# Varying a nanobody against HypA

An isoleucine on a helix of HypA met all three binding loops of the starting nanobody. HypA, the target here, is a nickel metallochaperone for hydrogenase maturation from Pseudomonadota. Nothing below was measured: the structures were predicted, and every effect on binding was computed from the modelled interface.

Target sequence: MHEAHLMKDFIHKIEQIAVQEKAKKVTSVRVWLGALTNMSSAHFMEHFMQSSVGTIAEGALVETVISTDFLDKNAQNIIIDSLEVDL

Starting nanobody: DVQLVESGGGLVNPGGSLRLSCAASGRGSRFLIMGWFRQAPGKEREFVVAINVLGNTEDAVSLEGRFTISRDNAKNTVYLQINSLRPEDTAVYYCASARKYRRHPRLTEEQVDYWGQGTLVTVSS

This is the structural model for those sequences.
């Protein structure tokens, strides 16, 4: 699975949570980057900024947590660690 | 206004079970995390268990898995099933909620946005 798929799924999951809570905007997100994704913080942030344009997540403050656990079941994924919204 | 209303407390025998409910109502009463705290007489309020909107749960390790939380999003209600009750489980149980989503939904008191009034659980000795 390439980075584009991971980013698309990540933003889709953010949108699912935000719609369920009837949020107007996502204000911040912390992302957990699996050890086997080989993503740097800067690489993730650039891709997220581009991919979030036109979505409820556009302009959100981004924080990354990079895992070093190659045996984690999510090592090949990126996961929402936390999310804040405006209602 | 937002309200969290607990129910289901009461007197139970040791070894018994009890199911608590917490219904959220009012404008803006949808929360990304809901959970339970408890306060025994003379002690500080402590975290019991929480569940986030995606169904992930986290409980206090000291409770040995006897406390199970579930969530009914359609009814905007969470439930706490307490099994194998012991006298030390006697406490006021408080429903708690937070607007911030976290994958690991454990809450501190500072992270709680709304509290219920509490429901008393008494385990006879």

Numbering runs sequentially along each chain, not by an antibody scheme. The isoleucine was target Ile17, contacted by binder Leu32 in CDR1, Leu54 in CDR2 and Tyr101 in CDR3. CDR3 also lay along a target strand, forming backbone hydrogen bonds with its Asp81 and Leu83. Each variant was made from, and compared with, the best design so far: the baseline.

## p.Leu32Ala and p.Lys100Ser

Incorporating p.Leu32Ala and p.Lys100Ser raised predicted affinity, and both were kept. Binder Leu32 had rested against target Ile17 and Glu21, whereas alanine made no steady contact. Serine gave up Lys100's salt bridge to target Glu84, while binder Arg27 gained packing and a hydrogen bond at target Leu87. These contacts did not clearly explain the gain, and neither change could be credited alone.

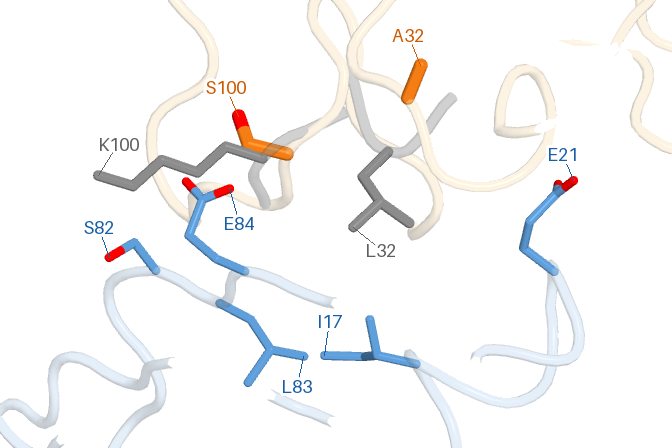
Changes p.Leu32Ala and p.Lys100Ser, with old side chains gray, new ones orange, and target residues including Ile17, Glu21 and Glu84 blue. These views use one predicted model apiece and draw its polar contacts as dashes; some don't hold up in repeat predictions, and the text doesn't count them.

## p.Leu54Tyr

With p.Leu54Tyr in place, the binder was predicted to fall far short of the baseline. Leucine had nestled against target Ile17, but the variant could not be placed reliably on HypA. The larger ring may not have fitted beside the helix, and leucine stayed.

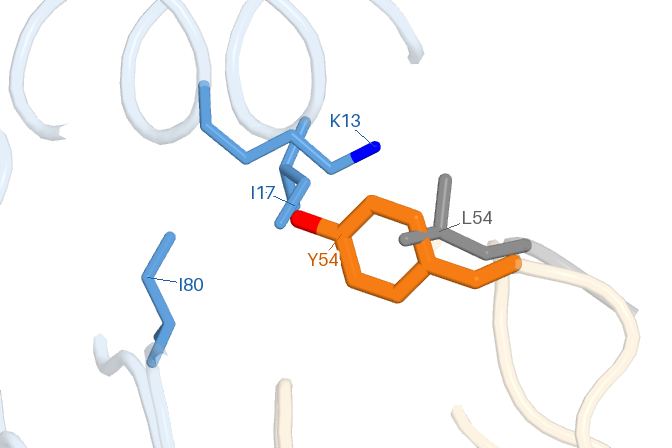
Change p.Leu54Tyr, laid onto the earlier design's pose, with target Lys13, Ile17 and Ile80.

## p.Arg99Tyr

The change p.Arg99Tyr outperformed the baseline in the predictions and was carried forward. Arginine had only grazed target Glu84 and Leu87, while tyrosine settled against Leu87, plausibly because a ring suits that hydrophobic side chain. Elsewhere, binder Val53 and Leu54 gained contact with target Ile17 and Lys13, respectively, and binder Arg27 let go of target Leu87.

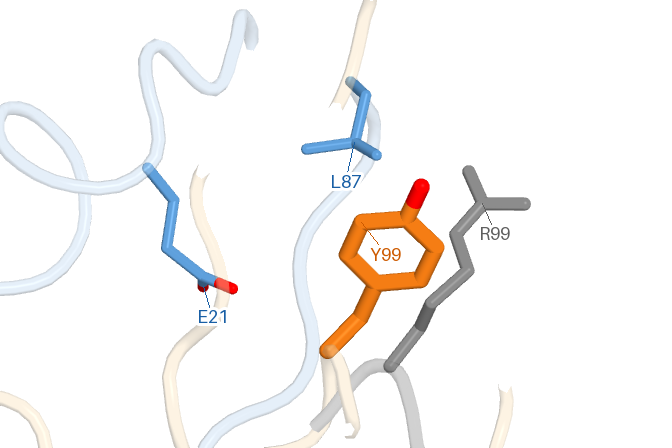
Change p.Arg99Tyr with target Glu21 and Leu87.

## p.Ser100Lys

The computed affinity of the p.Ser100Lys variant came out ahead, making it the new baseline. Serine had by now formed a hydrogen bond to target Glu84, and the restored lysine lay against that residue instead. A long, positive side chain probably suited the acidic neighbour, although no salt bridge appeared. This hinted that serine had not driven the first variant's gain.

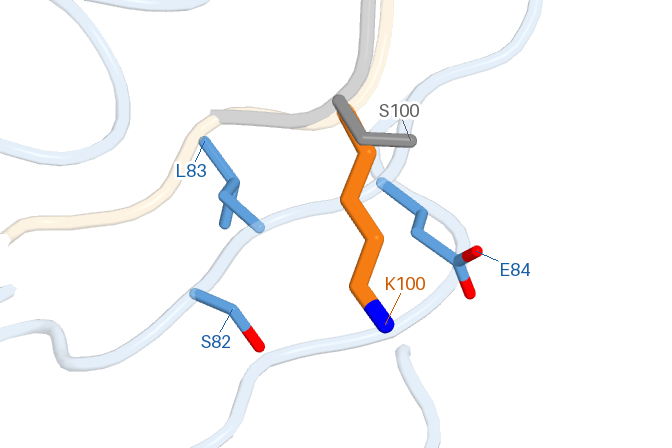
Change p.Ser100Lys with target Ser82, Leu83 and Glu84.

## p.Tyr99Lys and p.Arg103Lys

Pairing p.Tyr99Lys with p.Arg103Lys brought a large loss in predicted affinity, so neither was kept. Binder Lys99 still leaned on target Leu87. Binder Lys103 retained contact with target Ile79 and the backbone hydrogen bond to Asp81, but lacked arginine's packing and salt bridge with that aspartate. Either this loss or the missing tyrosine ring could have been responsible.

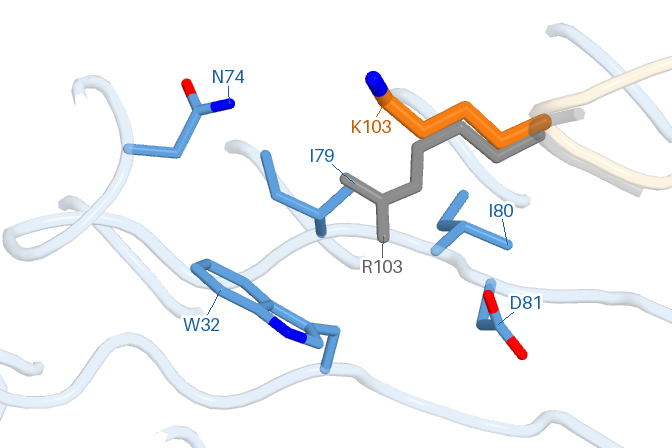
Change p.Arg103Lys with target Trp32, Ile79 and Asp81.

## p.Phe31Gln and p.Leu54Ile

Introducing p.Phe31Gln and p.Leu54Ile sharply reduced modelled affinity, and the baseline stood. Binder Phe31 had just brushed target Glu21, while binder Leu54 had sat against target Lys13 and Ile17. No dependable binding arrangement emerged, so the costs of losing an aromatic ring and moving a side-chain branch could not be separated.

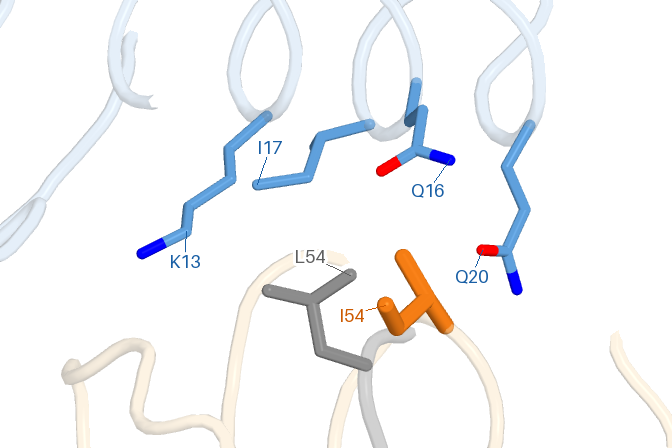
Change p.Leu54Ile with target Lys13, Gln16, Ile17 and Gln20.

## p.Phe31Leu

Carrying p.Phe31Leu, the binder was expected to bind far more weakly, and the change was dropped. Unlike phenylalanine, leucine pressed against target Ile17, Glu21 and Val85, and the CDR1 backbone gained hydrogen bonds to Glu21. However, binder Arg30 and Ala32 lost their packing against target Lys22 and Glu21, respectively. The loop seemed to have shifted, though the contacts alone did not explain so large a loss.

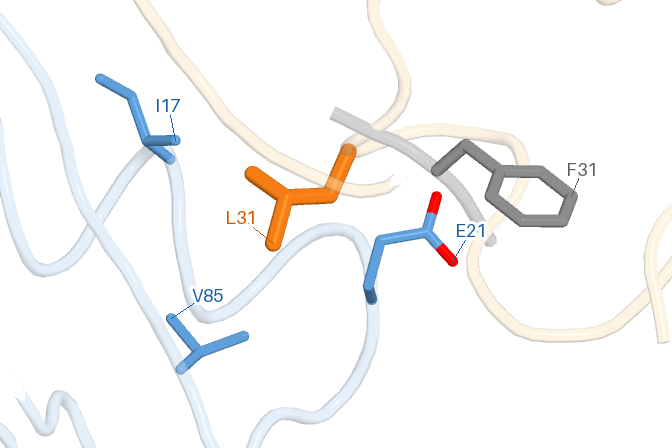
Change p.Phe31Leu with target Ile17, Glu21 and Val85.

## p.Ala32His

The change p.Ala32His stood far below the baseline in the predictions and was discarded. In the baseline, alanine was tucked against target Glu21. With histidine the complex became uncertain, perhaps because this loop arrangement left no room for a ring.

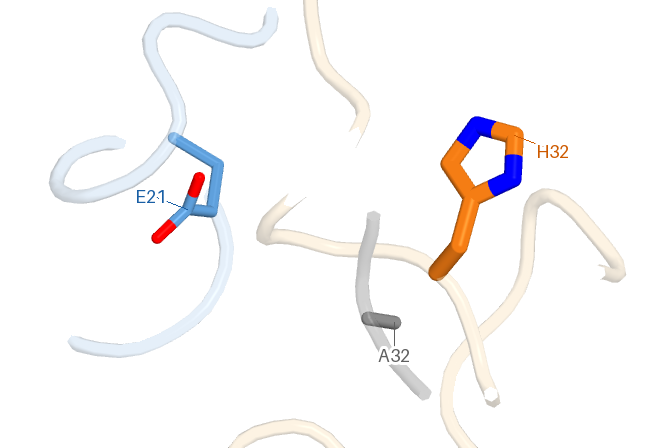
Change p.Ala32His with target Glu21.

## p.Tyr101Leu

The predicted affinity of the p.Tyr101Leu variant came out far behind, so tyrosine stayed. It had spanned the target's helix and strand, touching Ile17, Ile80, Ser82 and Leu83 while pairing its backbone with that of Leu83. The leucine variant had no reliable placement, suggesting that hydrophobicity alone was insufficient here.

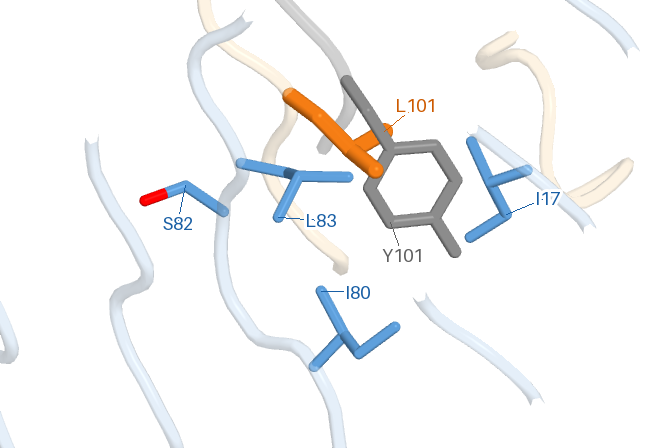
Change p.Tyr101Leu with target Ile17, Ile80, Ser82 and Leu83.

## p.Arg102Asn

Variant p.Arg102Asn showed essentially no change in computed affinity, and the baseline was retained. Both side chains only skimmed target Asp81 and Ser82. Neighbouring residues in an extended chain tend to face opposite ways, which may explain why this position contributed little despite lying between closely engaged ones.

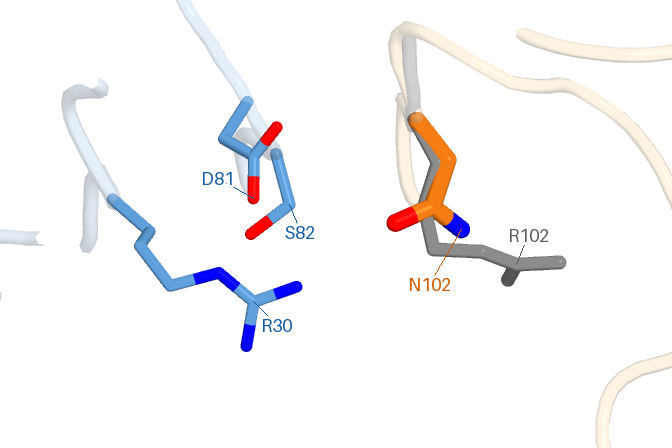
Change p.Arg102Asn with the target's Arg30, Asp81 and Ser82.

## p.Lys100Arg

Incorporating p.Lys100Arg lowered predicted affinity, so lysine remained. Arginine preserved the packing against target Glu84, added a salt bridge to it and formed a hydrogen bond to target Ser82. It also brought its positive charge near the target's own Arg30, and that repulsion may have outweighed the new bonds.

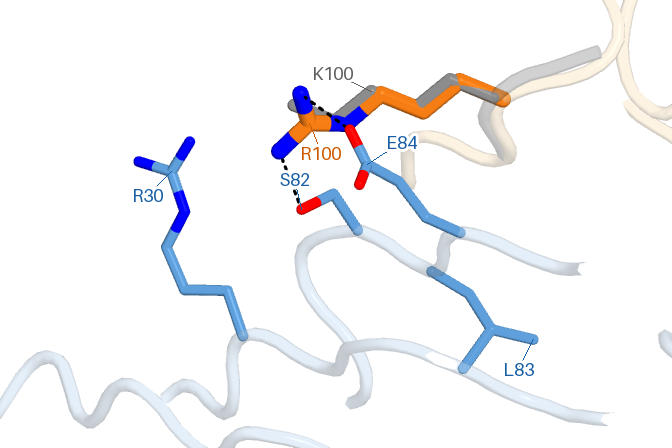
Change p.Lys100Arg with the target's Arg30, Ser82 and Glu84.

## p.Tyr101Phe

With p.Tyr101Phe in place, modelled binding roughly matched the baseline, which kept its tyrosine. Phenylalanine reproduced the contacts with target Ile17, Ile80, Ser82 and Leu83, including the backbone hydrogen bond. The ring therefore seemed to matter much more than the hydroxyl group.

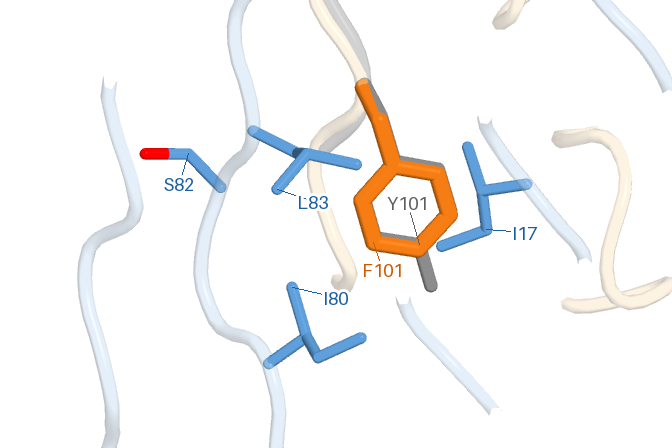
Change p.Tyr101Phe with target Ile17, Ile80, Ser82 and Leu83.

## p.Ala32Lys and p.Arg103Val

Together, p.Ala32Lys and p.Arg103Val were predicted to underperform the baseline by a wide margin and were set aside. Binder Ala32 had touched target Glu21, and binder Arg103 had engaged target Ile79 and Asp81. The variant gave no trustworthy complex. Lysine may have crowded CDR1, and valine cannot form a salt bridge, but their separate effects were unknown.

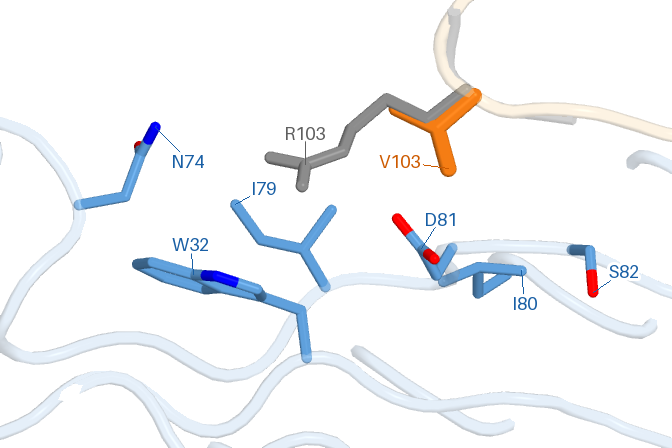
Change p.Arg103Val, laid onto the earlier design's pose, with target Trp32, Ile79 and Asp81.

## p.Tyr101Ile

The computed affinity of the p.Tyr101Ile variant trailed far behind, leaving the baseline unchanged. Where tyrosine had bridged target Ile17 and the strand around Leu83, isoleucine left the binder's position unresolved. Like leucine, it probably lacked the reach and flat surface of an aromatic ring.

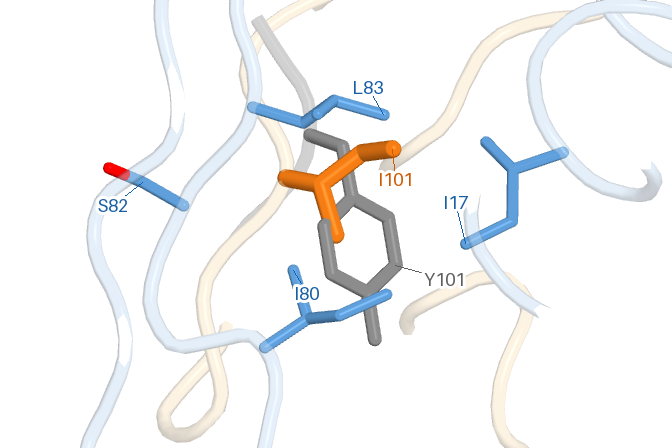
Change p.Tyr101Ile with target Ile17, Ile80, Ser82 and Leu83.

## p.Phe31Arg

Variant p.Phe31Arg suffered a large predicted loss in affinity and was not kept. No convincing complex was found, and phenylalanine's faint contact with target Glu21 could not account for that. Its ring may instead have supported the shape of CDR1.

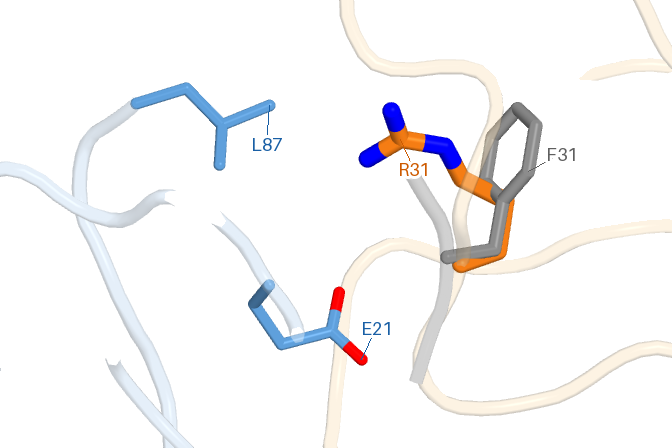
Change p.Phe31Arg with target Glu21 and Leu87.

## p.Phe31Glu

Introducing p.Phe31Glu cut expected affinity steeply, so phenylalanine remained. Its light touch on target Glu21 gave way to an interface too uncertain to interpret. Repulsion between the glutamates was conceivable, but leucine and arginine had also fared badly here, making loss of the ring the simpler inference.

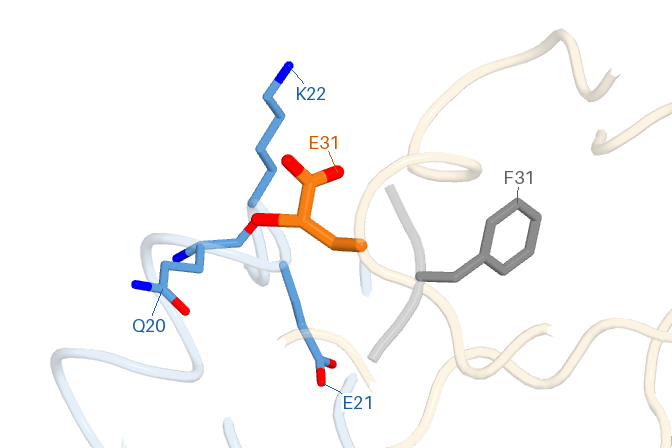
Change p.Phe31Glu with target Gln20, Glu21 and Lys22.

## p.Tyr99Ile and p.Arg103Phe

With p.Tyr99Ile and p.Arg103Phe in place, predicted binding was far weaker, and neither was adopted. Binder Ile99 scarcely reached target Leu87, where tyrosine had rested. Binder Phe103 maintained packing with target Ile79 and Asp81 and the backbone hydrogen bond, but lost the salt bridge. CDR1 contacts also shifted much as they had with p.Phe31Leu, so no single cause could be isolated.

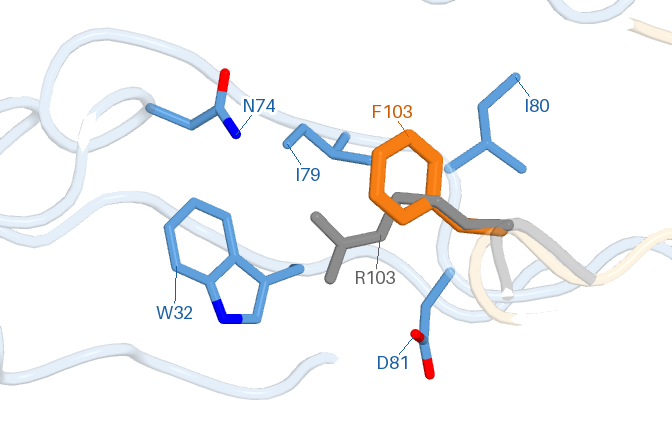
Change p.Arg103Phe with target Trp32, Ile79 and Asp81.

## The resulting design

The best design was the baseline established by p.Ser100Lys. Because that change restored the original lysine, only p.Leu32Ala and p.Arg99Tyr distinguished it from the start. It was predicted to bind far better than the starting nanobody, with a confidently modelled interface.

Final sequence: DVQLVESGGGLVNPGGSLRLSCAASGRGSRFAIMGWFRQAPGKEREFVVAINVLGNTEDAVSLEGRFTISRDNAKNTVYLQINSLRPEDTAVYYCASAYKYRRHPRLTEEQVDYWGQGTLVTVSS

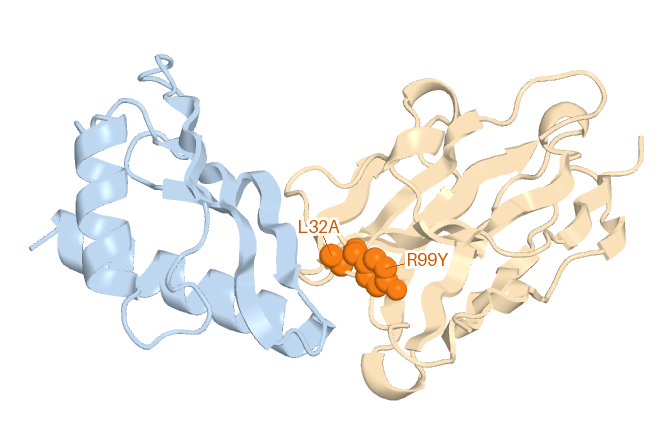
The whole final complex, with the target pale blue, the binder pale orange and side chains differing from the start as orange spheres.

## What the predictions favored

The predictions favored a CDR3 paired, backbone to backbone, with the target strand at Asp81 and Leu83. Binder position 101 needed an aromatic ring, tyrosine or phenylalanine, reaching across to target Ile17. Tyrosine suited binder position 99 beside target Leu87, and lysine did best at 100 beside target Glu84. Binder Arg103 supplied a salt bridge to target Asp81 and looked worth preserving, although it was never changed alone. Binder position 102 tolerated asparagine.

Along the target helix, the favored binder combination was Phe31, a small Ala32 and Leu54, though alanine's benefit was never isolated. The binder changes to avoid were aliphatic side chains at 101, histidine at 32, tyrosine at 54 and arginine at 100, which approached a like charge on the target. The predictions also went strongly against every tested replacement of binder Phe31, even though it hardly touched HypA.